Client: The target is the conjugal transfer protein TraK from Burkholderiaceae: MKSLSERIAERALRQSIGRNARNRAAFLLVRTEVQAAIDDGHSLMSIWEALAEEGHICYGYQAFRRYANELTRKPQVFP

The starting design is a 76-residue minibinder: MKKSKKELEKEKKYEERAKITDEMTEKAKKFIKENNKSIPELALELYLKYQKEMSKYFSAEEIADFFYEVVEKYKN

The two are predicted to dock like this:
Amino acid sequence: MKSLSERIAERALRQSIGRNARNRAAFLLVRTEVQAAIDDGHSLMSIWEALAEEGHICYGYQAFRRYANELTRKPQVFP
Amino acid sequence: MKKSKKELEKEKKYEERAKITDEMTEKAKKFIKENNKSIPELALELYLKYQKEMSKYFSAEEIADFFYEVVEKYKN
Repeated sequence: MKSLSERIAERALRQSIGRNARNRAAFLLVRTEVQAAIDDGHSLMSIWEALAEEGHICYGYQAFRRYANELTRKPQVFP
Repeated sequence: MKKSKKELEKEKKYEERAKITDEMTEKAKKFIKENNKSIPELALELYLKYQKEMSKYFSAEEIADFFYEVVEKYKN
């Protein structure tokens, strides 16, 4: 019999495939707006909070941050 | 605009969690490079390898989502 820890991991990983796909698709629907907000100088936290409150995304900040880092360009800022 | 002290504390908390996942991403990348296995096998092995440390900060759902995404991104 596999350990409880291993059974928990296997169940969570089976479930994450669909969840990750849905969450990523939701981000792609708003990616252009996210990019524009980044270009305007808003923090990722502020952007995530706004989109989550408006119901456009339903996942946590850490996932949002990963998608934003992967799928948007960061502005270049000189002092 | 209304950036309260409470909002700043929340942002700091999330940034600390982000630092942990950034560090774990680098560990996962090395593991993926060193182990030529399928995406599900790598995600499971990474989950089991690091879940004790990560569970201090993240739920099982969050850990699974994180490792599956990192493996998908960096496998190949």

Where do they meet?

Consultant: On the target's helices. Binder helix 1 faces target Met45, Glu49, Tyr61, Gln62 and Arg65. Helices 2 and 3 cover a nonpolar patch of target Ala9, Ala12, Leu13 and Ile17, and helix 3 also reaches target Arg19, Asn20 and Arg66. All structures and binding effects here are computed estimates, with no experimental test behind them. Each round edits the template, meaning the best design so far.

Client: What does Tyr14Gly do in helix 1?

Consultant: It ranks far lower. Binder Tyr14 rests against target Met45 and Tyr61 and makes a backbone hydrogen bond to Gln62. With glycine, no reliable complex is predicted. Losing the ring probably removes an anchor, and glycine may also loosen the helix.

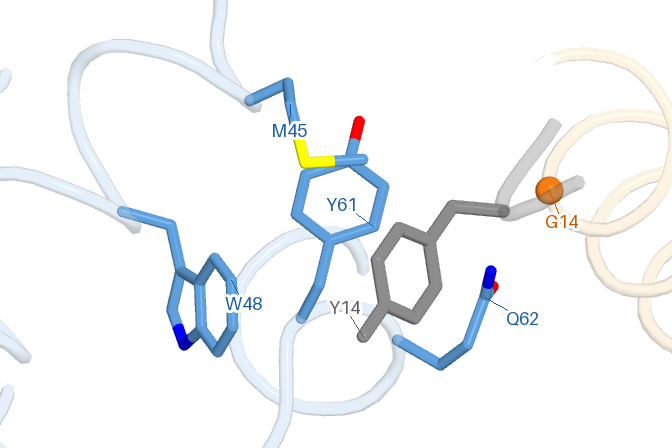
Tyr14Gly near target Met45, Trp48, Tyr61 and Gln62, with the old side chain gray, the new residue orange and the target's residues blue. Throughout, dashed lines are the polar contacts of just the one model drawn; the discussion ignores those that don't recur across predictions.

Client: And Leu44Ala with Asp65Glu?

Consultant: Predicted binding is greatly reduced, and the binder's placement becomes uncertain. Binder Leu44 covers target Ala9, Glu10 and Leu13, while Asp65 forms a salt bridge with target Arg19 and contacts Asn20. Less nonpolar bulk or a longer acid could each spoil the fit.

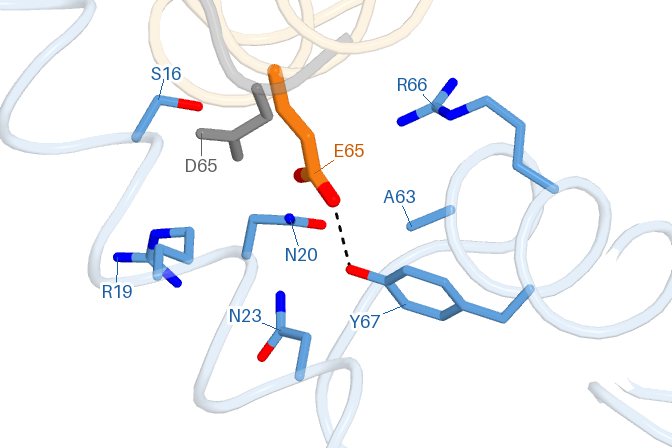
Asp65Glu beside target Ser16, Arg19, Asn20 and Arg66.

Client: How about Glu9Lys with Ala64Phe?

Consultant: The pair is predicted to bind far worse, with no dependable docking. Binder Glu9 has no stable target contact, whereas Ala64 in helix 3 sits against target Ala12 and Leu13. Crowding by the ring is plausible, though this round cannot separate the edits.

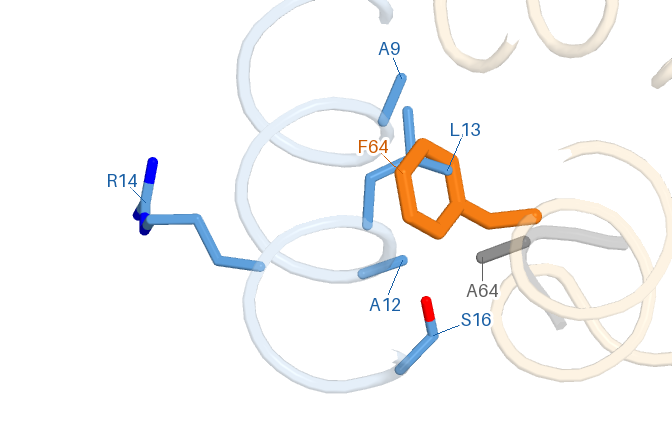
Ala64Phe laid onto the earlier design's pose, near target Ala9, Ala12, Leu13 and Ser16.

Client: What happens with Thr21Glu?

Consultant: It ranks higher and becomes the template. Binder Thr21 in helix 1 only grazes target Gln62 and Arg65. Glutamate lies against Gln62 and forms a salt bridge with target Arg66, so its reach and negative charge appear to suit this basic patch.

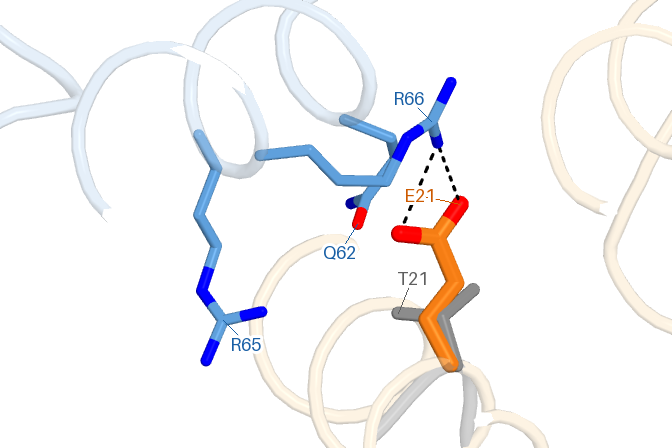
Thr21Glu with target Gln62, Arg65 and Arg66.

Client: What about Arg17Tyr with Ala64Phe?

Consultant: That is far inferior by the score. Binder position 17 touches target Gln62 either way. Phe64 keeps target Ala12 but loses Leu13, as do binder Ala43, Leu44 and Tyr47, suggesting that the ring pushes helix 2 off the nonpolar patch.

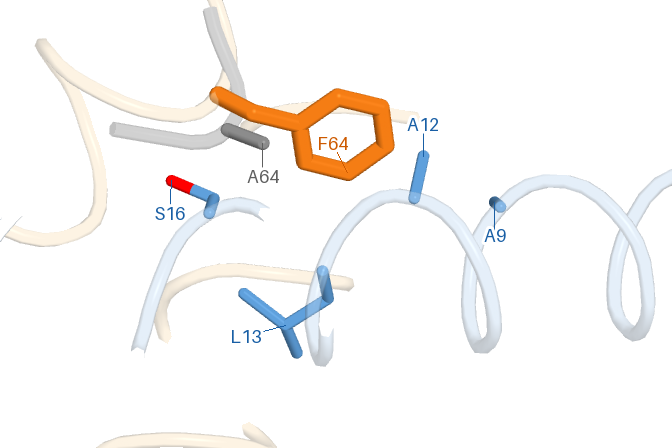
Ala64Phe among target Ala9, Ala12, Leu13 and Ser16.

Client: And Tyr47Phe in helix 2?

Consultant: Predicted binding is essentially unchanged, so the template keeps tyrosine. Both rings contact target Ala9, Ala12 and Leu13, which suggests the hydroxyl adds little on this nonpolar surface.

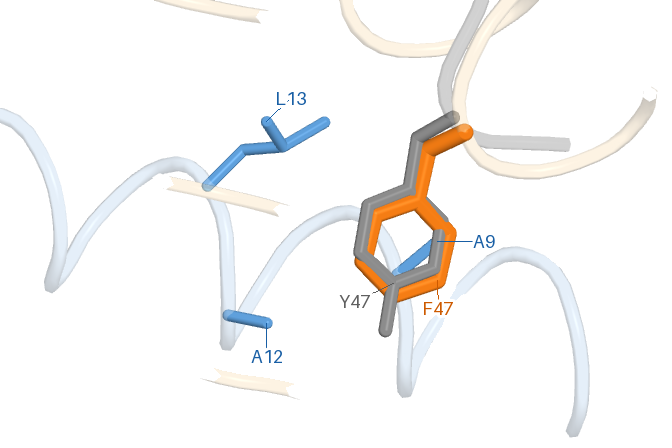
Tyr47Phe beside target Ala9, Ala12 and Leu13.

Client: How do Ala43Ser and Glu61Arg fare?

Consultant: They rank about level with the template and are not kept. Binder Ser43 touches target Leu13 as alanine does. Arg61 gives up the salt bridge to target Arg19 and puts like charges together, while binder Asp65 gains a backbone hydrogen bond to target Ser16. The bridge may be dispensable, or its loss offset.

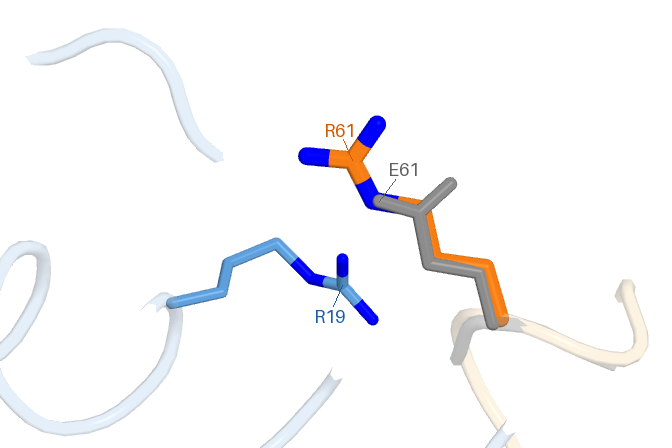
Glu61Arg next to target Arg19.

Client: What of Asp22Arg with Ala43Asn?

Consultant: This variant ranks far lower. Binder Asp22 pairs with target Arg65, whereas arginine finds no lasting partner, and binder Asp65 loses target Asn20. Asn43 still touches target Leu13. Charge repulsion or a polar amide against leucine could each contribute.

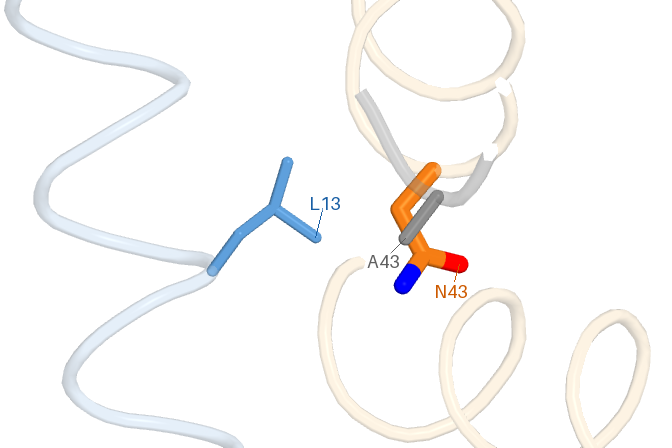
Ala43Asn next to target Leu13.

Client: And Glu21Arg with Asp22Tyr?

Consultant: Predicted binding is sharply reduced, and no convincing arrangement emerges. The binder loses the acids that pair with target Arg66 and Arg65, and the added positive charge probably repels that patch.

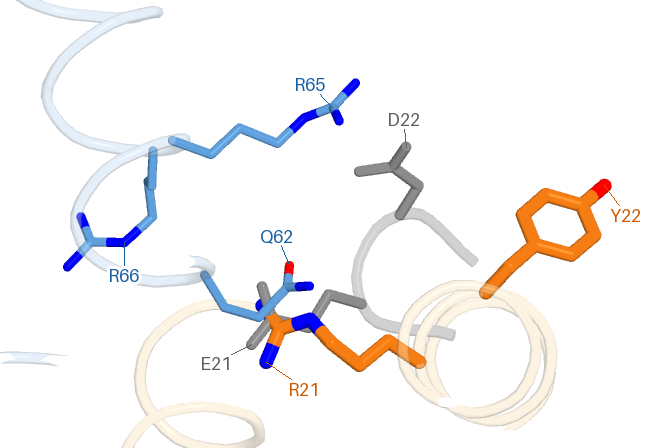
Glu21Arg and Asp22Tyr with target Gln62, Arg65 and Arg66.

Client: What if Asp22Tyr comes with Leu44Lys?

Consultant: The design is predicted to bind worse. Tyr22 forfeits the bridge to target Arg65. Lys44 gains salt bridges with target Glu6 and Glu10 but approaches the like-charged Lys2, and binder Tyr47 and Tyr68 lose target Leu13. The new charge pairs apparently fail to cover these losses.

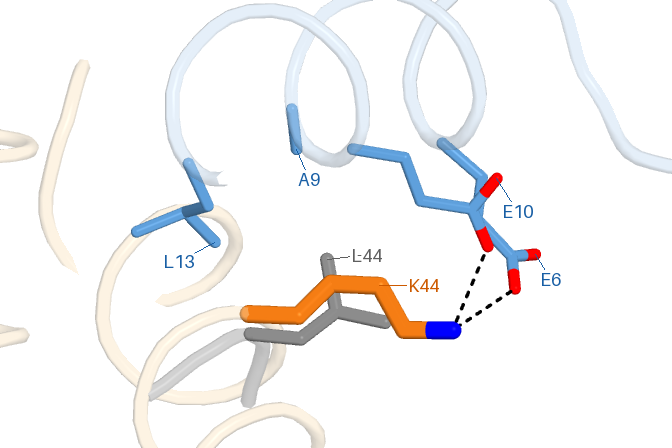
Leu44Lys among target Glu6, Ala9, Glu10 and Leu13.

Client: How about Glu21Leu with Asp22Trp?

Consultant: It is far inferior by the score. Binder Leu21 still meets target Gln62, but Trp22 makes no consistent contact, and their bridges to target Arg66 and Arg65 are gone. Nonpolar bulk seems a poor substitute for negative charge here.

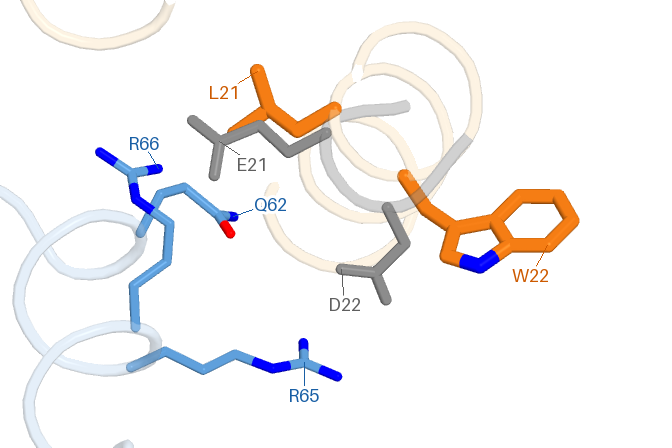
Glu21Leu and Asp22Trp near target Gln62, Arg65 and Arg66.

Client: And Arg17Ser with Asp22Tyr?

Consultant: The ranking is about the same, and the template stays. Binder Ser17 hydrogen-bonds to target Gln62, where arginine simply leans on it. Tyr22 again loses target Arg65, but binder Glu21 now pairs with that arginine and Tyr14 makes a backbone hydrogen bond to it, which may compensate.

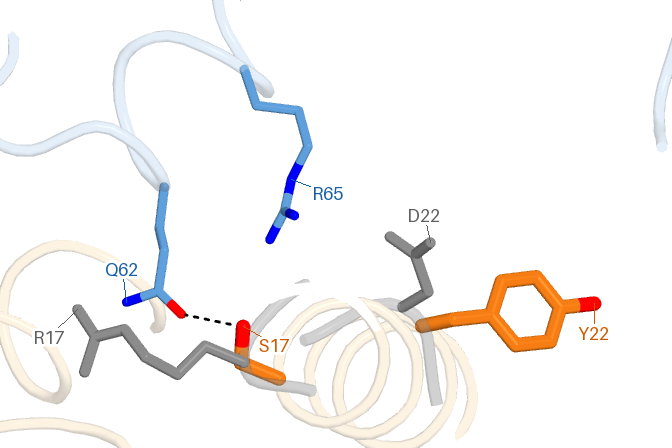
Arg17Ser and Asp22Tyr with target Gln62 and Arg65.

Client: What does Phe66Asp do in helix 3?

Consultant: It leaves predicted binding about unchanged and is not carried forward. The ring's contact with target Arg66 becomes a salt bridge. Binder Glu69 meanwhile gains a bridge to target Arg24, but nears the like-charged Glu70 and loses its hydrogen bond to Tyr67. The gains and losses may cancel.

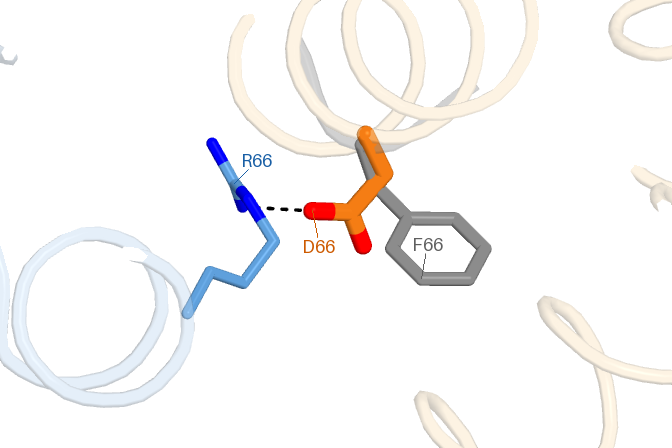
Phe66Asp beside target Arg66.

Client: What about Ala18Ser with Tyr57Leu?

Consultant: Predicted binding is improved, and both edits enter the template. Binder Ser18 keeps alanine's contact with target Arg65 and adds hydrogen bonds to it and to the backbone of target Pro79. Binder position 57 has no regular target contact before or after. The new hydroxyl is a plausible cause, but neither edit is tested alone.

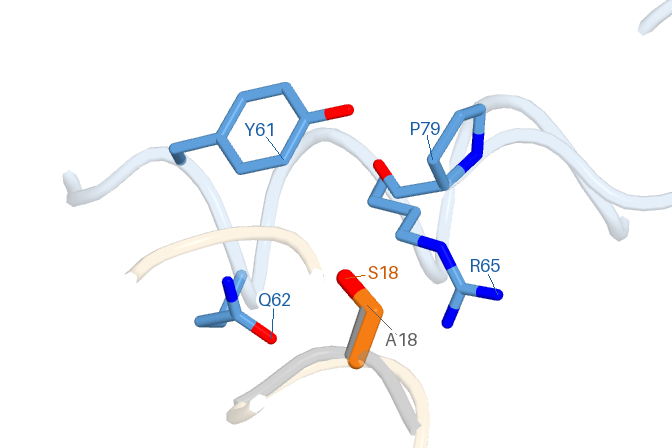
Ala18Ser with target Tyr61, Gln62, Arg65 and Pro79.

Client: And Leu8Ile with Ala60Val?

Consultant: This pair is superior by the score and joins the template. Neither residue at binder position 8 engages the target, and Val60, like alanine, only brushes target Ala12. Binder Tyr47 even loses target Ala12 and Leu13, so the contacts do not explain the gain.

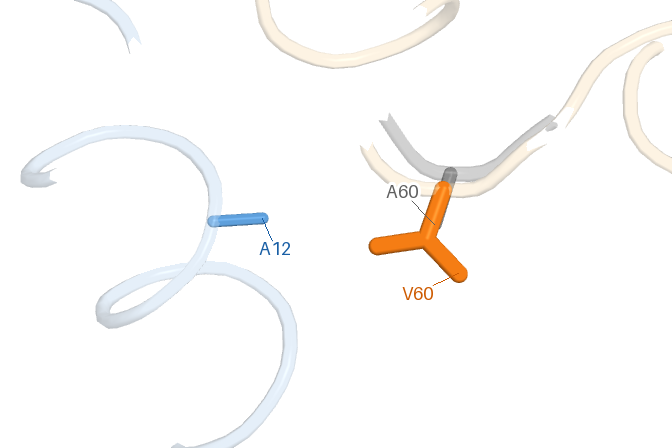
Ala60Val near target Ala12.

Client: How do Ser18Gln and Tyr47Met fare?

Consultant: They rank lower. In this template binder Ser18 hydrogen-bonds to target Gln62. Glutamine loses that bond while still touching target Arg65, and binder Asp22 loses its bridge to that arginine. Met47 keeps target Ala9 and adds Leu13, but binder Leu44 and Leu48 shed some packing. Either edit could be responsible.

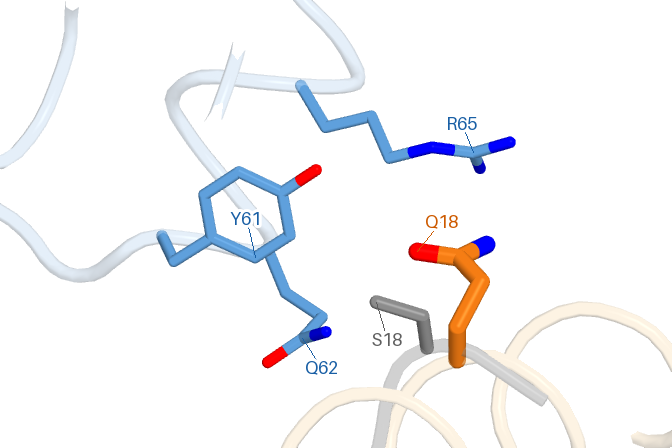
Ser18Gln beside target Tyr61, Gln62 and Arg65.

Client: What does Ala64Phe do alone?

Consultant: It is predicted to bind far worse. The ring adds target Ala9 to alanine's contacts with Ala12 and Leu13, but binder Leu44 loses target Leu13 and Glu6, and binder Leu48 also loses Glu6. This isolates the edit and supports the inference that bulk here displaces helix 2.

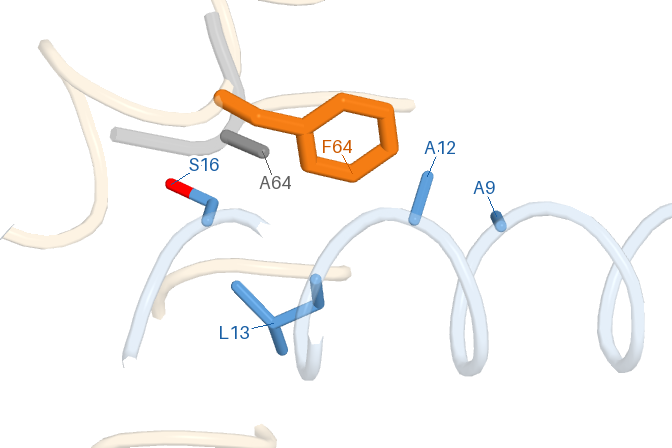
Ala64Phe with target Ala9, Ala12, Leu13 and Ser16.

Client: Which design is best overall?

Consultant: The one carrying Leu8Ile, Ala18Ser, Thr21Glu, Tyr57Leu and Ala60Val. It ranks far higher than the start and has a confidently predicted interface: MKKSKKEIEKEKKYEERSKIEDEMTEKAKKFIKENNKSIPELALELYLKYQKEMSKLFSVEEIADFFYEVVEKYKN

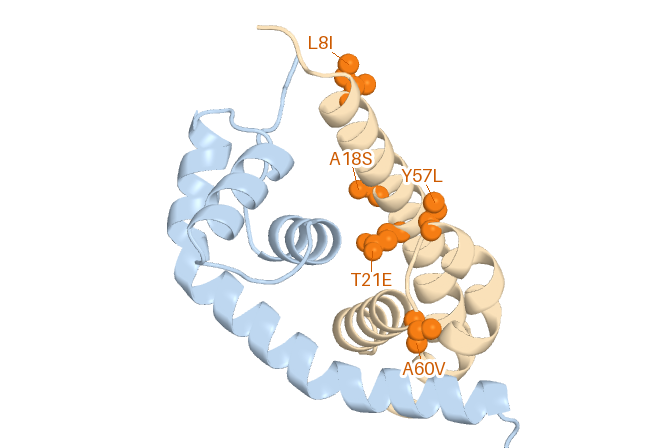
The whole final complex, with the target pale blue, the binder pale orange and side chains that differ from the start as orange spheres.

Client: So what does this target want from a binder?

Consultant: The predictions favor acids facing target Arg65 and Arg66. Binder Glu21 has the clearest support, and Asp22 is worth keeping, although one combination tolerates its loss. Nearby, they favor the aromatic Tyr14 against target Met45, Trp48 and Tyr61, and probably a small hydrogen-bonding residue at binder position 18.

Around target Leu13, they favor close nonpolar packing from binder Leu44, Tyr68 and a small Ala64. Binder Asp65 and Glu69 pair with target Arg19 and Arg66 in the model, though no round isolates their value. Binder positions 47, 61 and 66 look more tolerant, accepting phenylalanine, arginine and aspartate respectively.

The predictions argue against glycine at binder position 14, a bulky ring at 64, and replacing the acids at 21 and 22 together. Shrinking or charging Leu44 also looks risky, though that evidence comes only from paired edits.